Side-chain recognition between a minibinder and an LprI-like domain

The target was the lysozyme inhibitor LprI-like N-terminal domain-containing protein from Geminocystis, with the sequence: MKMKESEAIEILNNRLKEVINKINLSLDLEGQNLLKKSQLTWIDYAQAKCELMADKFRGGTHQGLAYGYCFIEEQVNRIKELIAIENDHNNL

The starting design, a helical minibinder of 92 residues, had the sequence: MSSKISERAERLLEALRESKNQEEIIEILDRFKDEIRRLSSSPSPFLVILLNILSQFLFKATLSDDYEARQRAFDNYAPRMRYFSRQADRNQ

Folding the sequences together gives this model.
Amino acid sequence: MKMKESEAIEILNNRLKEVINKINLSLDLEGQNLLKKSQLTWIDYAQAKCELMADKFRGGTHQGLAYGYCFIEEQVNRIKELIAIENDHNNL
Amino acid sequence: MSSKISERAERLLEALRESKNQEEIIEILDRFKDEIRRLSSSPSPFLVILLNILSQFLFKATLSDDYEARQRAFDNYAPRMRYFSRQADRNQ
């Protein structure tokens, strides 16, 4: 079995970092702190959600696969959210 | 040196607890990932979860620039790292 999910997760983590860095350039210190808090909370949420979604396969080989698919989907959704936040802030 | 993922994970956790800054955390995690890749020609799906947990811990550590916040993140994530490293052993 190939570790395609792990590679995708790393690519998406790097994309998340890029988007956050870009948004931070347009924020003052207070805005940067709010974005940091939002991202820290999101990480915990995504981790907990995907553990729950994978738990129906507890102890079996599909637990890891279900987790990976869930987390990739959450990363994609989060990138879209951050881009939308960036676009909204840039509109005044 | 043990070939069990869980025993290597315990040494990783000890090193992470004693780390002083983000650069040390990056080095510790990269070394662990390389060791795991060398040992495993057909990695368990639980390695996807373990590697993701480590990546998310690093992401949190890079967002948090104070020692106490990093230690709280470590304390929160360490039990998950232990659990999934043990699952990886059972499924190798």
């Amino acid at each position: 079995m190939k570790m395609k999910e792990s590679e995708a997760i790393e690519i998406l983590n790097n994309r998340l970092k890029e988007v956050i860095n870009k948004i931070n350039l347009s924020l003052d210190l207070e805005g940067q702190n709010l974005l940091k808090k939002s991202q820290l909370t999101w990480i915990d949420y995504a981790q907990a959600k995907c553990e729950l979604m994978a738990d129906k396969f507890r102890g079996g080989t599909h637990q890891g696969l279900a987790y990976g698919y869930c987390f990739i989907e959450e990363q994609v959704n989060r990138i879209k959210e951050l881009i939308a936040i960036e676009n909204d802030h840039n509109n005044l | 040196m043990s070939s069990k993922i869980s025993e290597r994970a315990e040494r990783l956790l000890e090193a992470l607890r004693e780390s002083k800054n983000q650069e040390e955390i990056i080095e510790i995690l990269d070394r662990f990932k390389d060791e795991i890749r060398r040992l495993s020609s057909s990695p368990s799906p639980f390695l996807v979860i373990l590697l993701n947990i480590l990546s998310q811990f690093l992401f949190k550590a890079t967002l948090s620039d104070d020692y106490e916040a990093r230690q709280r993140a470590f304390d929160n994530y360490a039990p998950r790292m232990r659990y999934f490293s043990r699952q990886a052993d059972r499924n190798q």

The site spanned the target's helical stretches from Glu5 to Ile20, Lys36 to Glu51 and Thr61 to Phe71, together with a loop containing Gly59 and Gly60. The binder's third helix lay across this surface, with further contacts from its second and fourth helices. All structures and binding changes described here were computational predictions, not measurements. Each variant was made from, and compared with, the working design, meaning the best found up to that point.

1. S55E, in the binder's third helix, was predicted to weaken binding. The serine had only grazed the target's Glu10 and Asn13, whereas the longer glutamate lay against Glu10. Repulsion between the two carboxylates probably outweighed the new contacts that binder Gln56 and Tyr77 made with target Gln47. The starting design was retained.

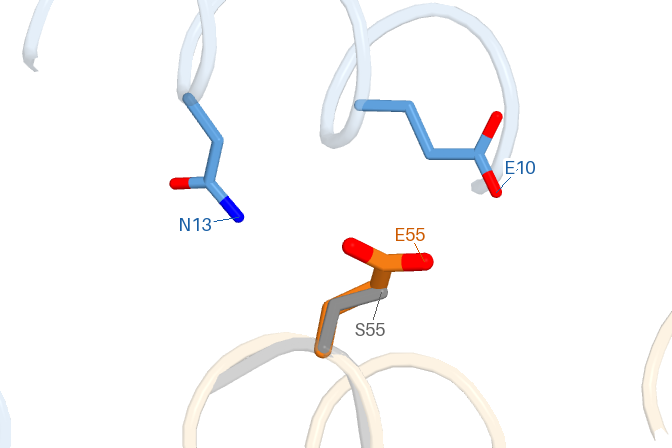
S55E beside target Glu10 and Asn13, with the old side chain in gray, the new one in orange and target residues in blue. Each close-up shows one of several predicted models, with close polar atoms joined by dashes; some don't hold up in repeat predictions, and the text doesn't count them.

2. F46W, V48K, F59L and F84W together were predicted to be severely damaging. In the working design, Phe46 had rested on the target's Gly59, Gly60 and Gln63, and Phe59 on its Leu16, Lys17, Ile20 and Ile43; Val48 and Phe84 made only glancing contact. The variant could not be placed reliably on the target, and no single mutation could be blamed.

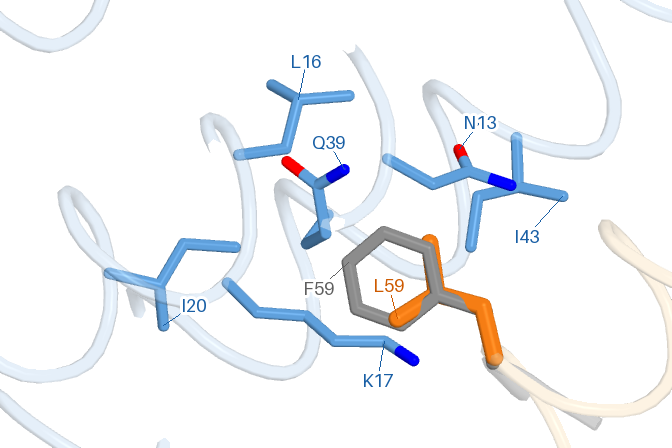
F59L, overlaid on the earlier design's pose, among target Leu16, Lys17, Ile20 and Ile43.

3. The combination of K33R, N52R, S55G and F84L was predicted to weaken binding sharply, leaving no dependable model of the complex. Lys33 had formed a salt bridge with target Glu10, and Asn52 had fitted against target Ile9, Tyr67 and Phe71, hydrogen bonding to the tyrosine. Arginine may have been too large for that space, and glycine can destabilize a helix, but neither effect was isolated.

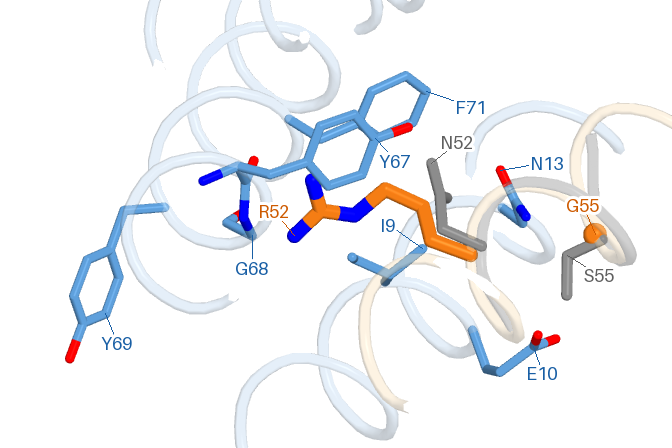
N52R and S55G, overlaid on the earlier design's pose, near target Ile9, Glu10, Asn13, Tyr67 and Phe71.

4. S64K, in the loop after the binder's third helix, was predicted to be highly deleterious. Ser64 had no persistent contact with the target, and the variant's binding mode was uncertain, so the contacts offered no explanation. Repulsion from the target's nearby Lys36 or a disturbance of the loop were possibilities.

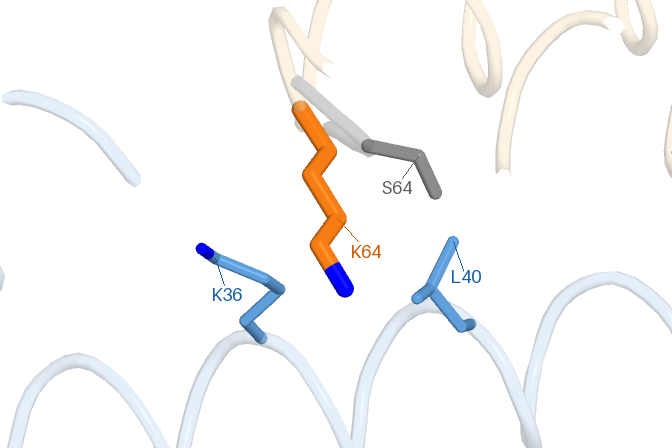
S64K with target Lys36 and Leu40.

5. P45D, at the start of the third helix, was predicted to be neutral. The aspartate kept the proline's contacts with target Thr61 and Gly64, reached His62, and hydrogen bonded to the backbone of His62 and Gln63. Binder Asp65 also gained a salt bridge with target Lys36. The cost of stripping water from a carboxylate may have cancelled these gains, and the proline was kept.

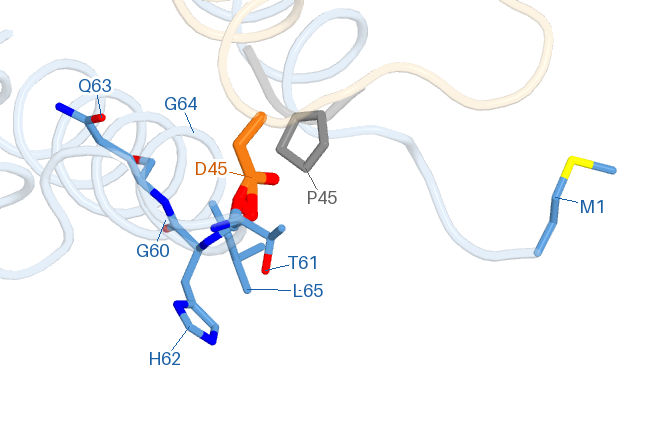
P45D beside target Thr61, His62, Gln63 and Gly64.

6. Made together, F46A, I49F, L63N and R80E were predicted to be strongly deleterious, and no credible complex emerged. Phe46 and Ile49 had covered the target's surface around Gln63, Leu63 had lain on target Gln39 and Leu40, and Arg80 had paired with target Glu51. Reversing the charge at position 80 could have turned attraction into repulsion, although the accompanying changes in size and polarity obscured its share.

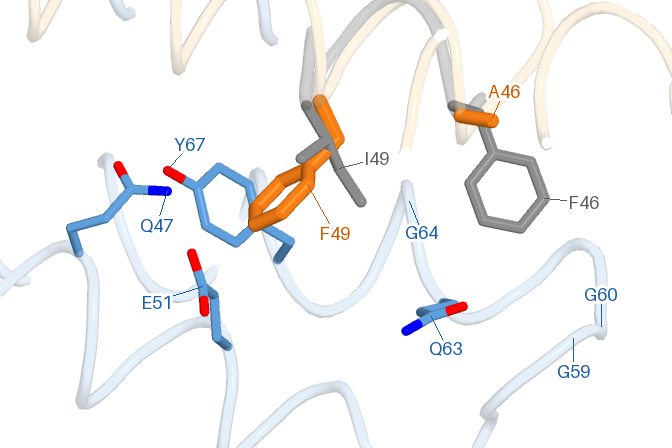
I49F and F46A, overlaid on the earlier design's pose, near target Gly59, Gly60, Gln63, Gly64 and Tyr67.

7. F59W, in the third helix, was predicted to strengthen binding. Tryptophan preserved the phenylalanine's contacts with target Leu16, Lys17, Ile20 and Ile43 and extended to Gln39. The larger indole ring probably covered this mostly nonpolar patch, formed between two target helices, more completely. This variant became the working design.

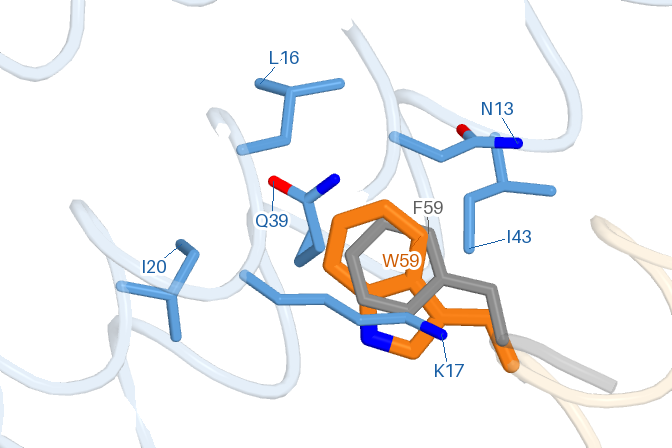
F59W among target Leu16, Lys17, Ile20, Gln39 and Ile43.

8. F46N was predicted to be advantageous. Near the start of the third helix, the phenylalanine had been lying on target Gly60, Thr61, Gln63 and Gly64. Asparagine gave up that packing for a hydrogen bond to the Gly64 backbone, while binder Arg80 came against target Gln47. Glycines leave the main chain exposed, which may have suited a small amide better than a ring. The mutation was carried forward alongside F59W.

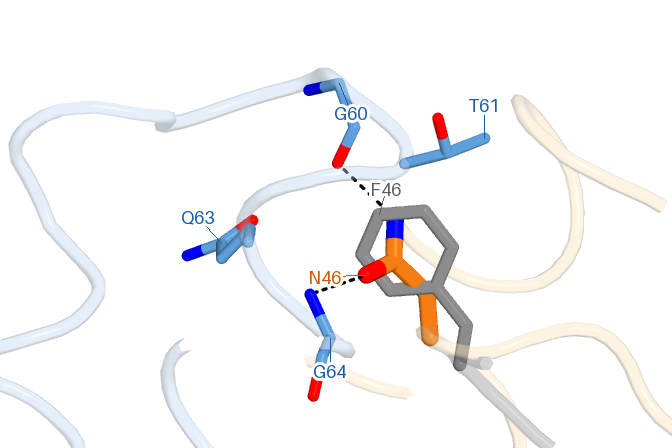
F46N beside target Gly60, Thr61, Gln63 and Gly64.

9. For Y77R, in the binder's fourth helix, the prediction was a large loss of binding. Tyr77 had hydrogen bonded to target Asp44 and rested against Gln47. Arginine might in principle have paired with the aspartate, yet the variant found no reliable position on the target. This suggested that the shape of the aromatic ring mattered more than a complementary charge.

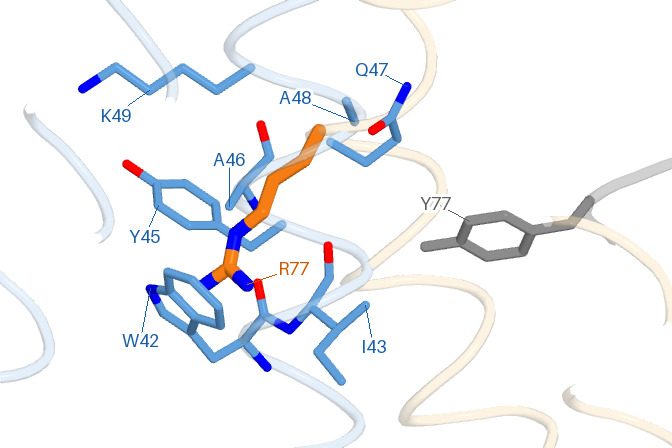
Y77R, overlaid on the earlier design's pose, near target Ile43, Ala46 and Gln47.

10. L63N, this time on its own, was predicted to be very damaging. At the end of the third helix, leucine had packed against target Lys36, Gln39 and Leu40. Asparagine still met Lys36 and Leu40 but lost Gln39 and formed no compensating hydrogen bond. A polar amide was probably a poor partner for Leu40 and the aliphatic stems of its neighbors.

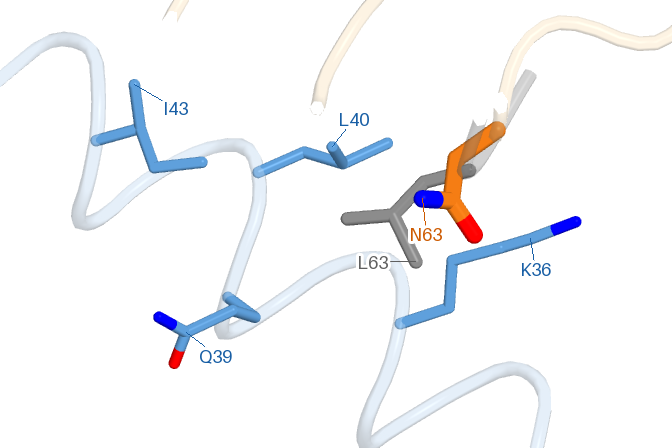
L63N with target Lys36, Gln39, Leu40 and Ile43.

11. P79R, in the fourth helix, was predicted to weaken binding greatly. Neither residue made lasting contact with the target, so the local contacts did not explain the result. Elsewhere, binder Leu63 and Asp65 lost their hold on target Lys36, and Tyr77 lost its bond to target Asp44, although Gln56 gained contact with target Gln47. The proline may have helped shape the binder's own fold.

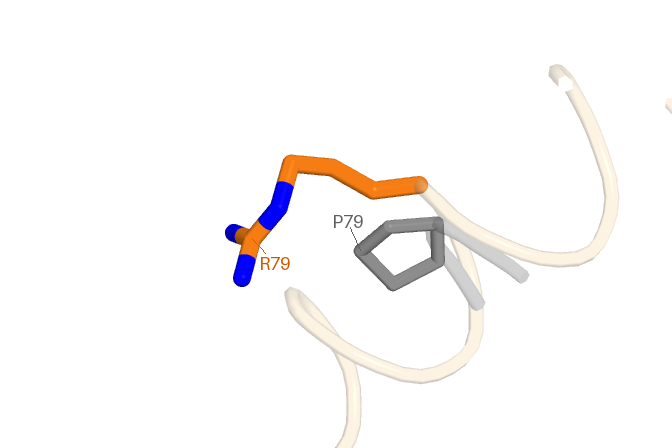
P79R, with no target residue close enough to be drawn.

12. K60R, in the third helix, was predicted to be markedly deleterious despite conserving the charge. Lysine had lain along target Leu40 and Ile43 while forming a salt bridge with Asp44. Arginine kept the bridge and bonded to the Leu40 backbone, but left Ile43. Binder Pro45, Leu63 and Tyr77 also lost contacts, while Gln56 and Arg80 gained interactions with target Gln47. The bulkier guanidinium group appeared to unsettle a closely fitted region.

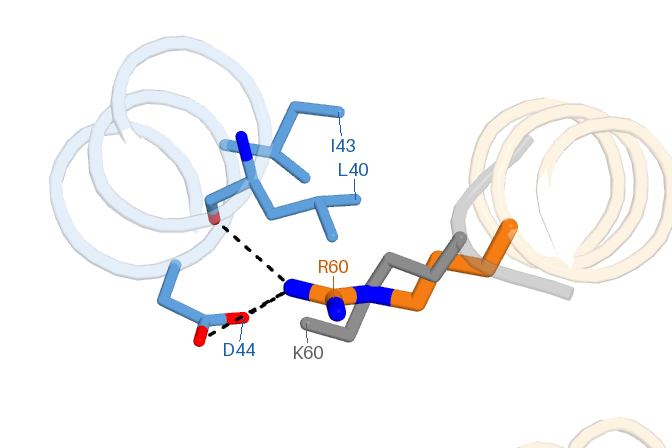
K60R against target Leu40, Ile43 and Asp44.

13. Y77K was predicted to be severely damaging. As with arginine at this position, no trustworthy complex was obtained to show what replaced the tyrosine's contacts with target Asp44 and Gln47. The two results supported the inference that a flexible, positively charged chain could not stand in for the rigid ring.

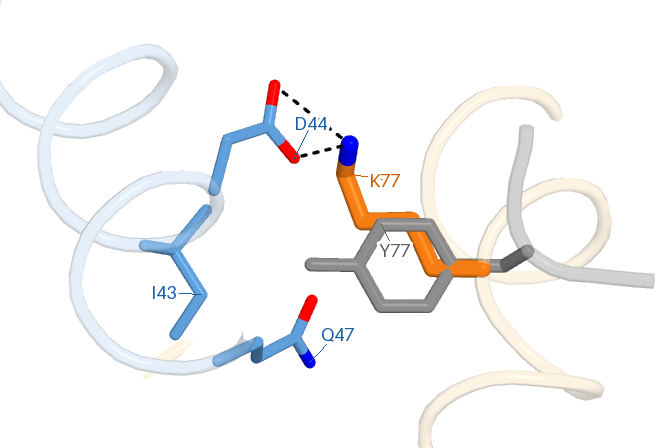
Y77K near target Ile43, Asp44 and Gln47.

14. With W59R, binding was predicted to weaken drastically, and the binder's placement became uncertain. The tryptophan had covered target Leu16, Ile20 and Ile43, along with Lys17 and Gln39. Arginine would have brought a charge onto hydrophobic surface and close to Lys17. Taken with the gain from F59W, this suggested that size helped here when it came as a nonpolar ring.

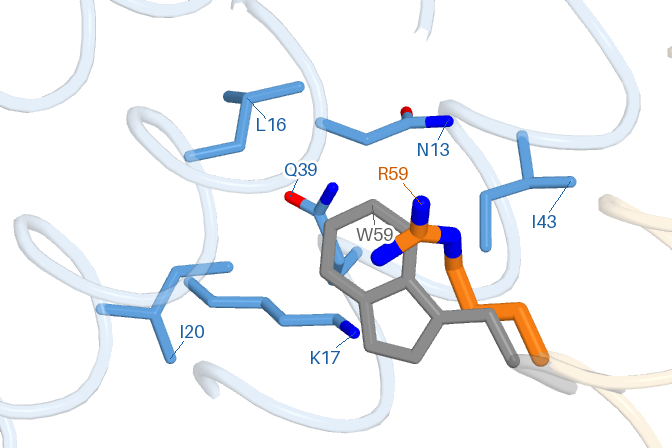
W59R among target Leu16, Lys17, Ile20, Gln39 and Ile43.

15. P45S, I53S, L63K and N76T were jointly predicted to be highly deleterious, with no convincing bound arrangement. Pro45 had touched target Gly64 and Leu65, Ile53 had met target Gln47, and Leu63 had covered target Lys36, Gln39 and Leu40; Asn76 only brushed target Asp44. Replacing three nonpolar side chains with polar ones probably eroded the packing, consistent with L63N, but the individual effects remained unresolved.

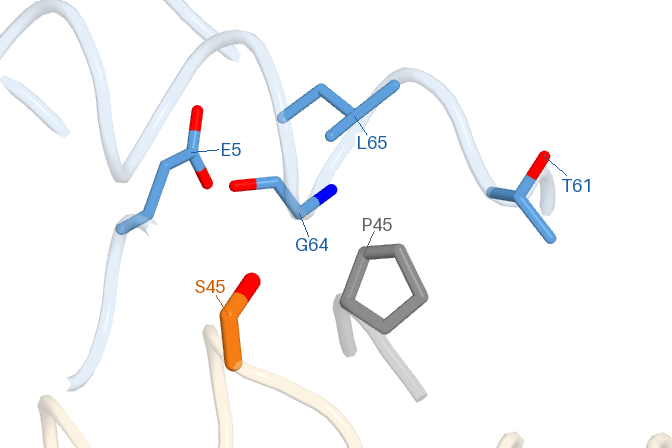
P45S, overlaid on the earlier design's pose, near target Thr61, Gly64 and Leu65.

16. D65M, in the loop between the third and fourth helices, was predicted to be damaging. The aspartate had formed a salt bridge with target Lys36, which the methionine scarcely reached. The likely cost was the loss of an ion pair at the edge of the site, with little nonpolar contact in return.

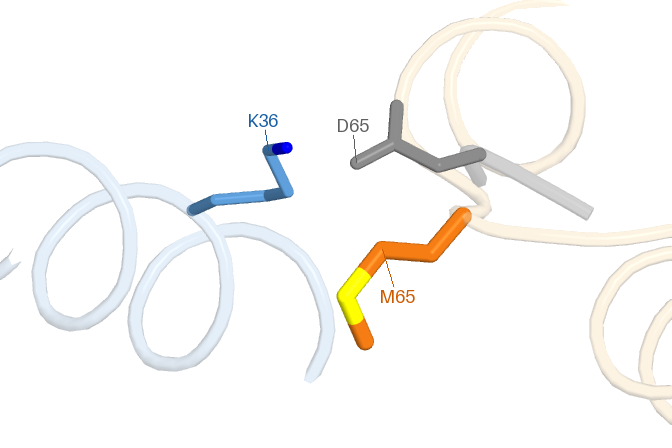
D65M with target Lys36.

17. N91Y, near the binder's C terminus, was predicted to be tolerated, with no clear change in binding. Asparagine had touched target Thr61, whereas tyrosine lay on Gly59 and hydrogen bonded to its backbone. One peripheral contact seemed to have been traded for another of similar worth, and the working design kept Asn91.

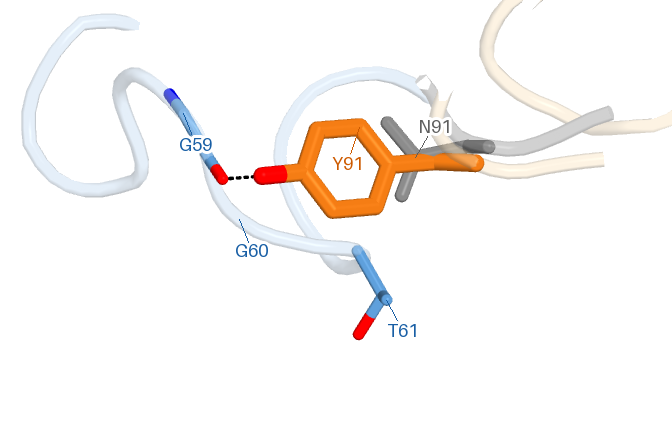
N91Y beside target Gly59, Gly60 and Thr61.

18. The set Q56N, W59N, Y77K and N91D was predicted to weaken binding profoundly, and the complex could not be modelled with confidence. Gln56 had hydrogen bonded to target Asn13 and packed against Ile43 and Phe71, a span that asparagine might not cover. The rings of Trp59 and Tyr77 were removed too, and Asn91, beside target Thr61, became acidic. Since Y77K alone had been predicted to be severely damaging, little could be learned about the others.

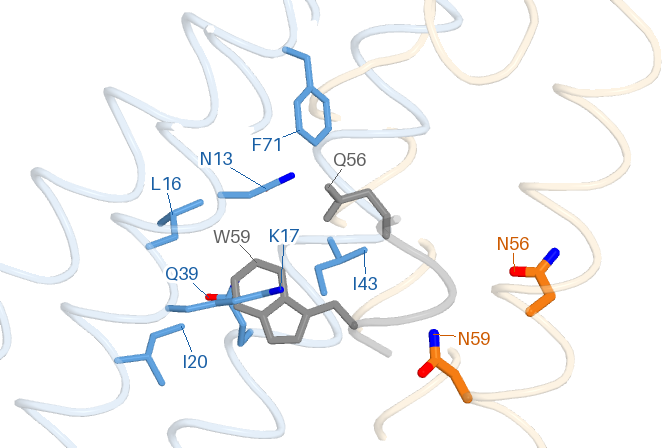
W59N and Q56N, overlaid on the earlier design's pose, near target Asn13, Leu16, Ile20, Ile43 and Phe71.

19. V48T, I49V, F84W and Q87K together were predicted to be beneficial. In the third helix, Thr48 added target Glu5 to the valine's contact with Ser6, while Val49 kept target Gly64 and Tyr67 but released Gln63. In the fourth, Trp84 lay on target Gln63 and Gly64, whereas phenylalanine had touched Glu51. Lys87 hydrogen bonded to target Gln63 and the Gly60 backbone, where glutamine had only skimmed the surface. Elsewhere, binder Arg37 paired with target Glu10, Tyr77 moved its hydrogen bond from target Asp44 to Gln47, Asn46 lost its backbone bond, and Arg80 left Gln47. The smaller valine may have made room for the tryptophan, but no mutation could be credited separately. All four were adopted.

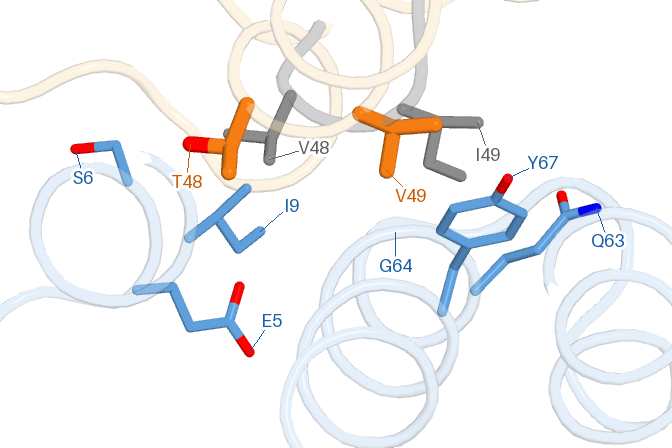
I49V and V48T near target Glu5, Ser6, Gln63, Gly64 and Tyr67.

The best design overall combined F46N, V48T, I49V, F59W, F84W and Q87K. It was predicted to bind far more strongly than the starting design, through a confidently modelled interface, and had the sequence: MSSKISERAERLLEALRESKNQEEIIEILDRFKDEIRRLSSSPSPNLTVLLNILSQFLWKATLSDDYEARQRAFDNYAPRMRYWSRKADRNQ

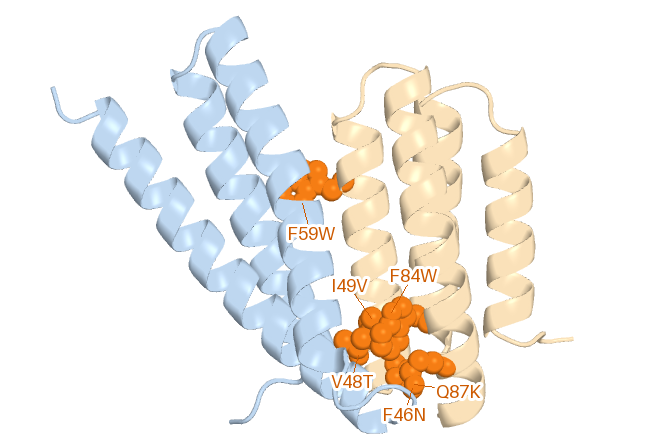
The whole final complex, with the target in pale blue, the binder in pale orange and the side chains that differ from the start as orange spheres.

The predictions favored an interface carried by the binder's third helix and supported by its fourth. They called for a large aromatic at position 59, preferably tryptophan, over target Leu16, Ile20 and Ile43. They preferred lysine to arginine at 60, where it reached target Asp44, leucine at 63 against target Leu40, and an acid at 65 opposite target Lys36. Tyrosine was favored at 77, beside target Gln47, although its particular hydrogen bond to Asp44 appeared dispensable. Binder Asn52 and Gln56, against target Phe71, and Arg80, paired with target Glu51, persisted in the best design but were never tested singly.

Around the target's Gly60, Gln63 and Gly64, the predictions preferred asparagine to phenylalanine at binder position 46, and favored Thr48, Val49, Trp84 and Lys87 as a group. The mutations tried singly at 45 and 91 made little difference. The features to avoid were an acid at 55 beside target Glu10, positive charges at 59, 64 or 77, a polar residue at 63, and arginine in place of Pro79, even though that proline lay away from the target.